Interviewer: What chemical problem does this site on the PilZ domain-containing protein pose for a nanobody?

Designer: It mixes hydrophobic side chains with serines, charged residues and exposed backbone. A binder has to cover the greasy parts while offering partners to polar groups that would otherwise bond with water. All structures here, and every gain or loss in binding, are computed predictions that no measurement has confirmed.

Interviewer: The target sequence is: MKAGMSDHNKRDALRIPVKCKVKIRPLDYGPAYYGNCTDLSVSGLTVETNYVPRLDEKFDLFVMPPLDGAGPREPLAVRVKVVRCHQIEQGAIYELGLSILKVIR

The starting nanobody, numbered sequentially rather than by an antibody scheme, is: QVQLQESGGGLVQAGGSLRLSCAASGNVNPFAISGWYRQAPGKEREFVAAIDSDGKTRYADSVKGRFTISRDNAKNTVYLQMNSLKPEDTAVYYCASVGLFYWGQGTQVTVSS

Structure prediction before any mutation:
């Protein structure tokens, strides 16, 4: 019973819900993967994707600015580490919790 | 338009301490200050510390035990207490908003050996 039973899913000013396209670049020079960033903070992101990383895997992530946003127009590029990964029910899509290690541009 | 202002940088000898502050101003209040990054010459901007909405903190391994992030919600200000400073801590320190879309101008920290 993990479905949203709480009315305490309030958005904190320290974490922004977003709909940003992302590109995943594994550090082993394998193929790129794509997904959506659903949540941003200063130290982490939540991403939905069909890429299935190992826990603690590091990779580069490119977060495209929202099309209608007033924020920066350049993609945010970060080196991240996977801190959680779980399958979203009924799909081949995984939710990744990612910790930001550094900004790469 | 959000404006972030760092302060408290300077020159200090190894083993010394500095306290950085970051305050936000502007018409828009959606961007809480919640973290610090730093950039040494010739290096990429790296994560230093973060504090979440519950007050939980996160630190880069290189600063754990020496740096402490804190927040004063009444003043909308985030602090970074830096103790036991080392020459490798020399960098421009930036505070960052949630989402990393906005950064301050940075404050220089120089640690002499």
């Amino acid at each position: 019973m993990k479905a949203g039973m709480s009315d305490h899913n309030k958005r904190d000013a320290l974490r922004i819900p977003v709909k940003c396209k992302v590109k995943i670049r594994p550090l082993d020079y394998g193929p790129a993967y794509y997904g959506n960033c659903t949540d941003l903070s200063v130290s982490g992101l939540t991403v939905e994707t069909n890429y299935v990383p190992r826990l603690d895997e590091k990779f580069d992530l490119f977060v495209m600015p929202p099309l209608d946003g007033a924020g920066p127009r350049e993609p945010l590029a970060v080196r991240v580490k996977v801190v959680r990964c779980h399958q979203i029910e009924q799909g081949a899509i995984y939710e990744l919790g990612l910790s930001i290690l550094k900004v790469i541009r | 338009q959000v404006q972030l202002q760092e302060s408290g940088g300077g020159l200090v000898q190894a083993g010394g301490s500095l306290r950085l502050s970051c305050a936000a101003s502007g018409n828009v209040n959606p961007f809480a200050i919640s973290g610090w990054y730093r950039q040494a010459p010739g290096k990429e901007r790296e994560f230093v510390a973060a504090i979440d909405s519950d007050g939980k903190t996160r630190y880069a391994d290189s600063v754990k035990g020496r740096f402490t992030i804190s927040r004063d919600n009444a003043k909308n200000t985030v602090y970074l207490q830096m103790n036991s400073l080392k020459p490798e801590d020399t960098a421009v320190y930036y505070c960052a908003s949630v989402g990393l879309f906005y950064w301050g101008q940075g404050t220089q920290v120089t640690v002499s050996s």

How do they meet?

Designer: In the binder's framework, Tyr37, Arg45 and Phe47 hydrogen-bond to the target's backbone, and Glu44 forms a salt bridge with target Lys102. The CDR3 loop lies against a largely hydrophobic surface that includes target Leu14, Ile16, Val42 and Leu76.

Interviewer: The first candidate has asparagine in place of Ser53 and proline in place of Phe101. How does it fare?

Designer: It underperforms badly in silico. Ser53 in CDR2 only grazes target Leu14, while Phe101 in CDR3 rests against target Leu40 and Pro72. The candidate has no reliable predicted pose. Proline may distort the loop, but the two changes cannot be judged separately.

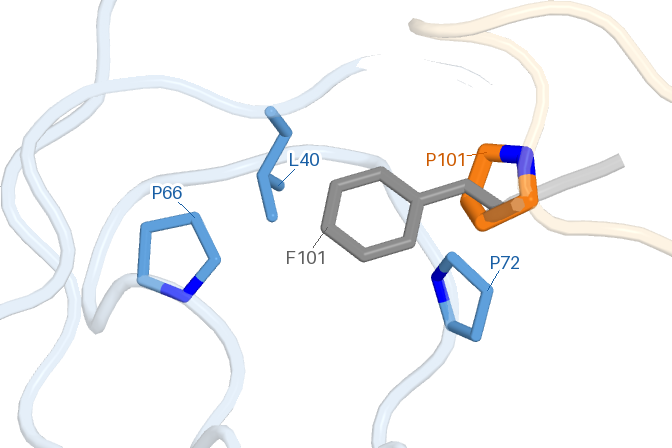
Proline in place of Phe101, overlaid on the earlier pose near target Leu40, Pro66 and Pro72, with the old side chain gray, the new one orange and target residues blue. Each close-up shows one of several predicted models, with close polar atoms joined by dashes; the text follows the consensus of the predictions, so the two can differ.

Interviewer: What about asparagine in place of Gly35, in CDR1?

Designer: The modelled interface deteriorates sharply. Gly35 just brushes target Val42, and the candidate cannot be placed with confidence. There may be little room for a side chain here.

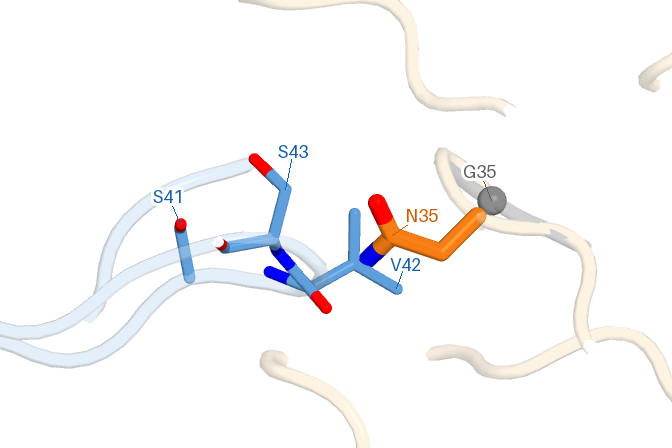
Asparagine in place of Gly35, overlaid near target Ser41, Val42 and Ser43.

Interviewer: And glycine in place of Ala50, in CDR2?

Designer: That underperforms in silico. Ala50 lightly touches target Val42 and Ser43, and the new pose is uncertain. Removing the methyl group could loosen the backbone or leave a small gap.

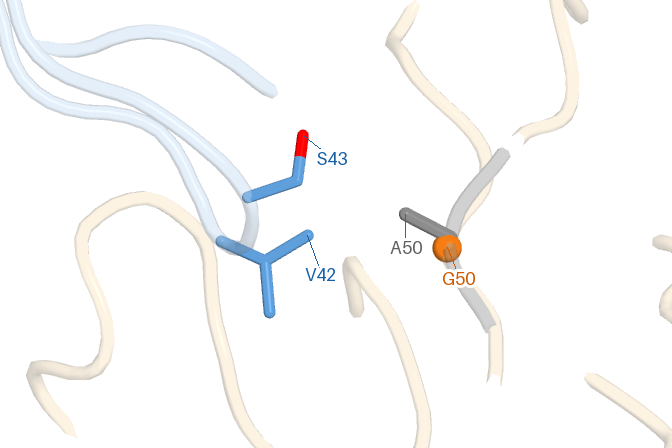
Glycine in place of Ala50, overlaid near target Val42 and Ser43.

Interviewer: Suppose phenylalanine goes in place of Gly35, with tryptophan in place of Ala96.

Designer: The modelled interface deteriorates. Gly35 and CDR3's Ala96 both skim target Val42, and no dependable pose emerges. Crowding is plausible, though it doesn't explain why two large rings cost less than asparagine alone at position 35.

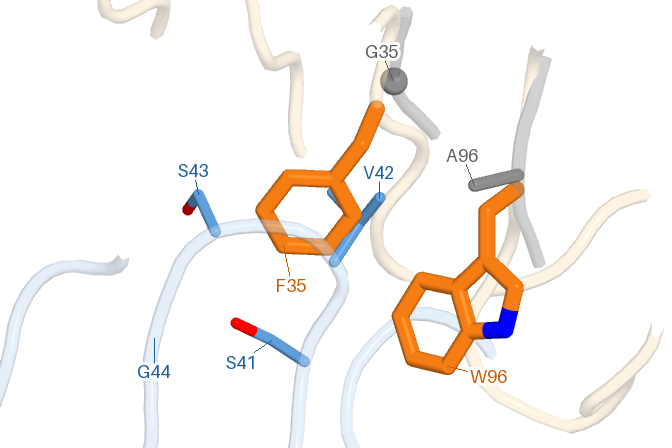
Phenylalanine in place of Gly35 and tryptophan in place of Ala96, overlaid near target Ser41 through Gly44.

Interviewer: What does isoleucine in place of Arg58 do?

Designer: It underperforms by a wide margin in silico. This CDR2 arginine is barely in contact with target Ser43, and the candidate's placement is unresolved. So faint a contact doesn't explain the loss.

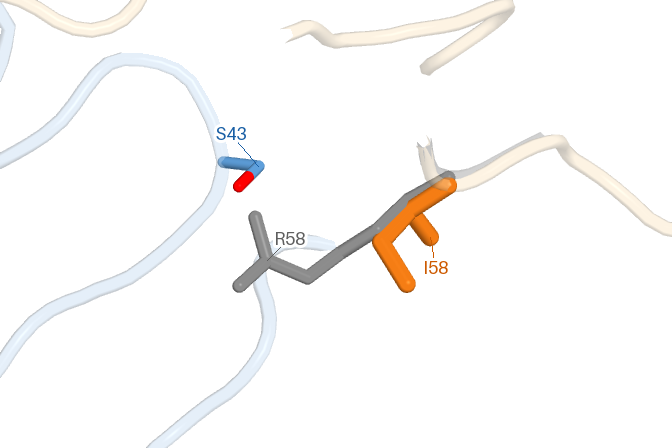
Isoleucine in place of Arg58, overlaid near target Ser43.

Interviewer: How about lysine in place of Gly99 and tryptophan in place of Leu100?

Designer: The modelled interface deteriorates severely. In CDR3, Gly99 shares a backbone hydrogen bond with target Ser41, and Leu100 sits against target Val42 and Leu76. No trustworthy pose remains. Added charge or bulk could be responsible, and neither change is isolated.

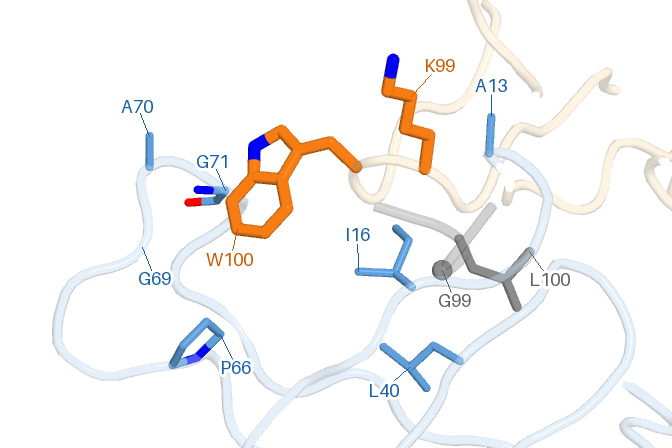
Lysine in place of Gly99 and tryptophan in place of Leu100, overlaid near target Ala13, Ile16, Leu40 and Pro66.

Interviewer: And tryptophan in place of Ser34?

Designer: In silico, it underperforms heavily. Ser34 in CDR1 already lies against target Val42, so a large indole ring may not fit. The new contacts cannot be reliably assigned.

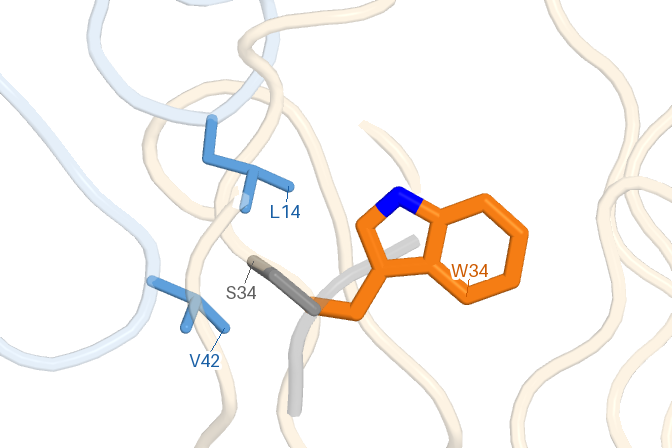
Tryptophan in place of Ser34, overlaid near target Leu14 and Val42.

Interviewer: What happens with histidine in place of Arg58?

Designer: It underperforms in silico, though less than isoleucine. Arginine's light touch on target Ser43 gives way to an uncertain pose. Both results suggest that length and polarity matter here, with histidine retaining some polarity.

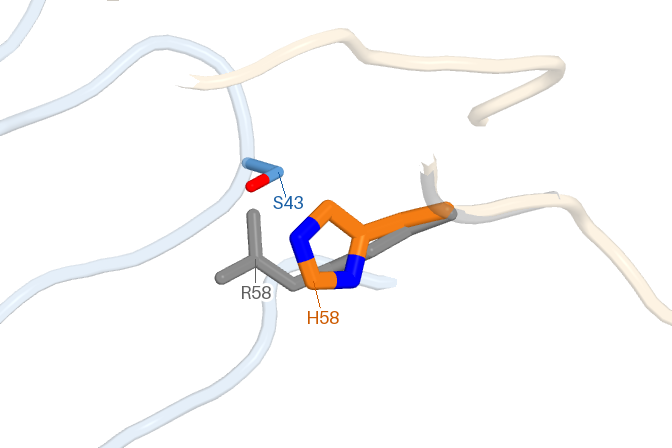
Histidine in place of Arg58, overlaid near target Ser43.

Interviewer: And with threonine in place of Leu100?

Designer: The modelled interface deteriorates, with no convincing pose. Threonine is shorter and more polar, so it probably covers target Val42 and Leu76 less well than leucine does.

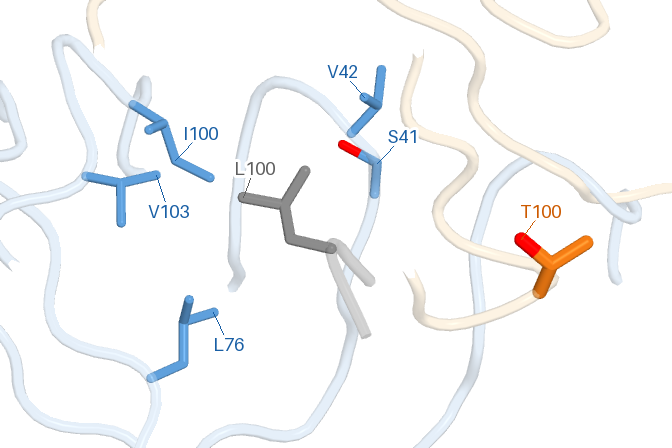
Threonine in place of Leu100, overlaid near target Val42, Leu76 and Ile100.

Interviewer: Take phenylalanine in place of Val98, together with lysine in place of Leu100.

Designer: That pair greatly underperforms in silico. Val98 in CDR3 nestles against target Leu14, Ile16 and Ser41, and Leu100 against target Val42 and Leu76. The new arrangement is unclear, but the ring might crowd one patch, or lysine might bury a charge in the other.

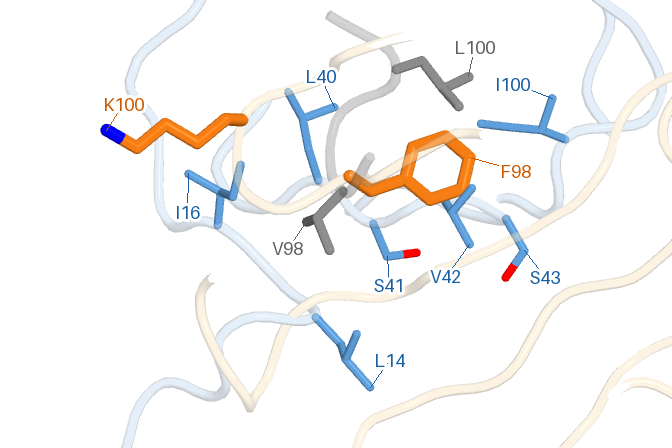
Phenylalanine in place of Val98 and lysine in place of Leu100, overlaid near target Leu14, Ile16 and Val42.

Interviewer: What about asparagine in place of Asp52, in CDR2?

Designer: It outperforms the starting design in silico and becomes the running best. Aspartate only grazes target Leu14, whereas asparagine settles against target Asp12 and Ala13. A neutral amide of similar shape presumably approaches that acidic residue more easily.

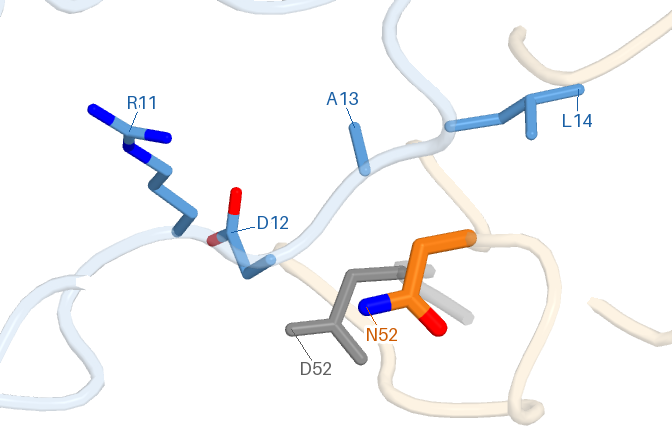
Asparagine in place of Asp52, near target Arg11, Asp12, Ala13 and Leu14.

Interviewer: With Asn52 carried forward, how does tyrosine in place of Leu100 fare?

Designer: The modelled interface deteriorates steeply. Leucine's contacts with target Val42 and Leu76 give way to an unreliable pose. A rigid ring with a polar tip may suit this aliphatic patch poorly.

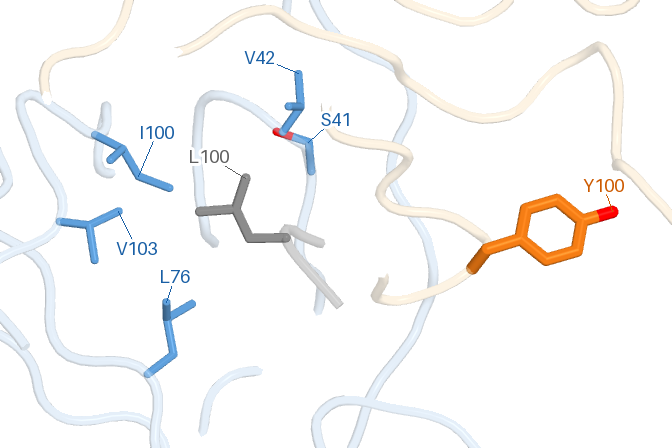
Tyrosine in place of Leu100, overlaid near target Val42, Leu76 and Val103.

Interviewer: And methionine in place of Leu100?

Designer: It underperforms the running best in silico. Methionine still meets target Val42 and Leu76 and also reaches target Ile100. Elsewhere, binder Ser34 gains contact with target Leu14, while binder Phe31 loses target Ile16. These contacts don't clearly explain the loss, though ordering a more flexible side chain may carry a cost.

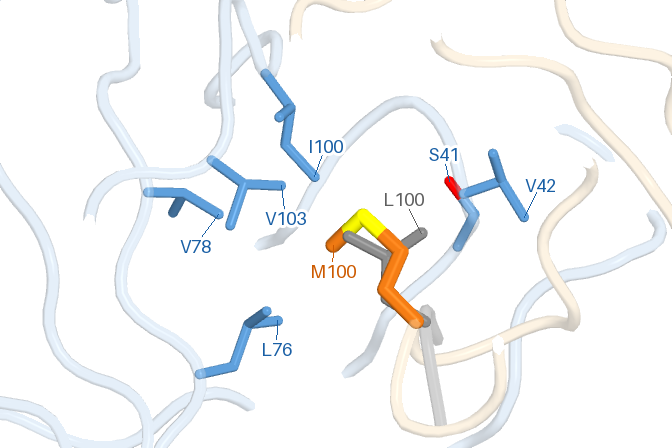
Methionine in place of Leu100, near target Val42, Leu76 and Ile100.

Interviewer: How about glycine in place of Ser53 and asparagine in place of Phe101?

Designer: The modelled interface improves, and both changes join the running best. Beforehand, Phe101 lies against target Ile16, Leu40, Gly71 and Pro72. Asn101 keeps the Pro72 contact and hydrogen-bonds to the backbone of target Gly71 and Arg73. Gly53 brushes target Leu14, as serine does, and also Lys10 and Arg11.

Elsewhere, binder Ser34 and Phe47 gain packing against target Leu14 and Leu101 respectively, and binder Arg58 bonds to the backbone of target Ser43. Binder Asn52 loses target Ala13, and Gly99 loses its bond to target Ser41. An amide plausibly suits the target loop's exposed backbone, but neither change can take the credit alone.

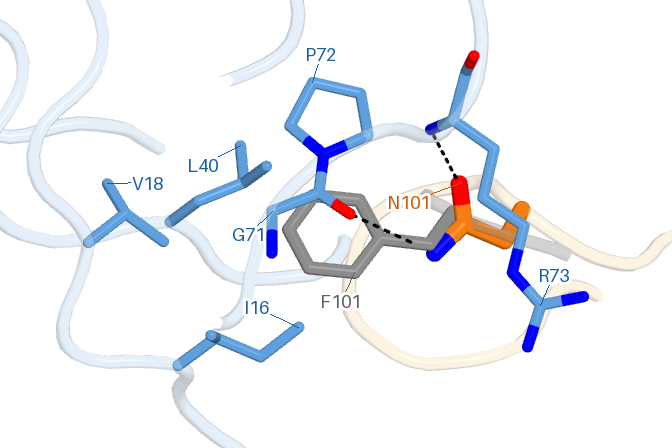
Asparagine in place of Phe101, near target Leu40, Gly71, Pro72 and Arg73.

Interviewer: What does valine in place of Ser97 do?

Designer: It underperforms drastically in silico. Ser97 in CDR3 hardly meets target Val42, and the candidate lacks a credible pose. The contacts offer no explanation, although a branched side chain might disturb the loop's shape.

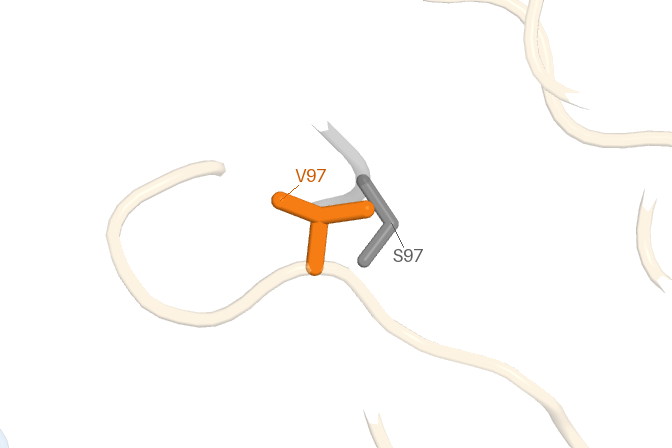
Valine in place of Ser97, with no target residue close enough to be drawn.

Interviewer: And tryptophan in place of Ile51, in CDR2?

Designer: The modelled interface improves greatly, making this the running best. Isoleucine barely reaches target Leu14, while tryptophan lies against it, probably shielding the leucine with its broad ring. Binder Ala50 and Ala96 also close onto target Val42, and Arg58 adds a hydrogen bond to the backbone of target Ile100. Binder Ser34 loses target Leu14, and Trp103 loses target Val103, so the benefit may involve a wider resettling.

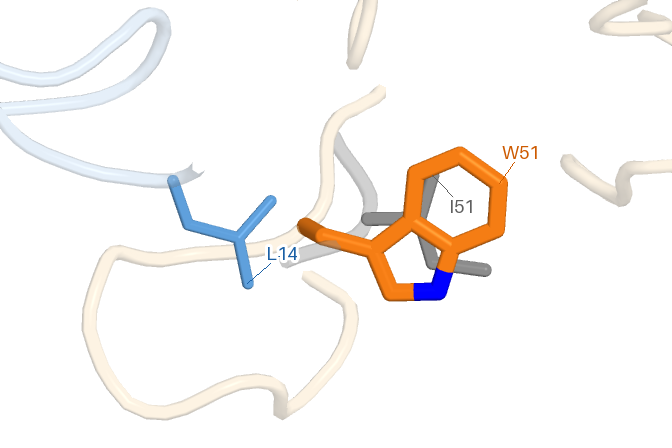
Tryptophan in place of Ile51, near target Leu14.

Interviewer: What happens with phenylalanine in place of Ala96?

Designer: The candidate underperforms severely in silico. Ala96 now fits against target Val42, and a phenyl ring likely needs more space than is available. No firm pose shows where it would go.

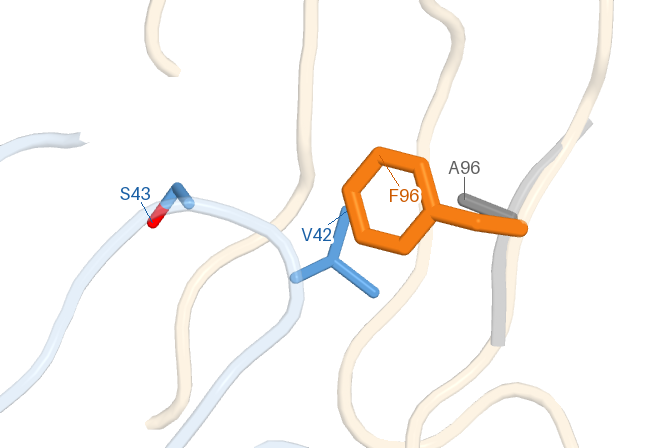
Phenylalanine in place of Ala96, overlaid near target Val42 and Ser43.

Interviewer: How about leucine in place of Asn29 and phenylalanine in place of Asn52?

Designer: The modelled interface deteriorates sharply. In the running best, Asn29 in CDR1 rests on target Met5, and Asn52 hydrogen-bonds to target Ser43. The new pose is uncertain. Phenylalanine's side chain cannot make such a bond, but either change could be responsible.

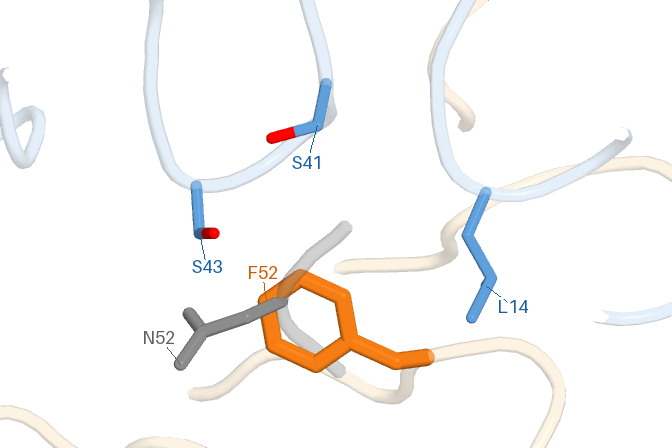
Phenylalanine in place of Asn52, overlaid near target Leu14, Ser41 and Ser43.

Interviewer: Which design is best overall?

Designer: The one carrying Trp51, Asn52, Gly53 and Asn101, which far outperforms the start in silico and has a confidently predicted interface. Its sequence is: QVQLQESGGGLVQAGGSLRLSCAASGNVNPFAISGWYRQAPGKEREFVAAWNGDGKTRYADSVKGRFTISRDNAKNTVYLQMNSLKPEDTAVYYCASVGLNYWGQGTQVTVSS

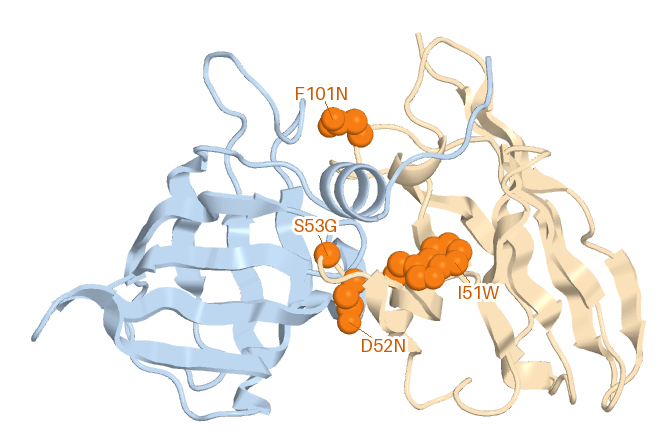
The whole final complex, with the target pale blue, the binder pale orange and the side chains that differ from the start as orange spheres.

Interviewer: So what does this target want from a binder?

Designer: The predictions favor hydrophobic side chains sized to each patch: tryptophan at binder position 51 against target Leu14, leucine at 100 against target Leu76, and small alanines at 50 and 96 around target Val42. Binder Val98 covers target Leu14, Arg15 and Ile16.

They also favor polar partners, with binder Asn52 bonding to target Ser43 and Arg58 to the backbone of target Ser43 and Ile100. Binder Asn101, introduced alongside Gly53, bonds to the backbone of target Gly71 and Arg73. The framework's Tyr37, Glu44, Arg45 and Phe47 hold the target strand from Ile100 to Ile104, though no candidate tests alternatives there.

The predictions argue against enlarging binder positions 34, 35, 96 and 97 near target Val42, against replacing Arg58 or Leu100, and against a negative charge at position 52.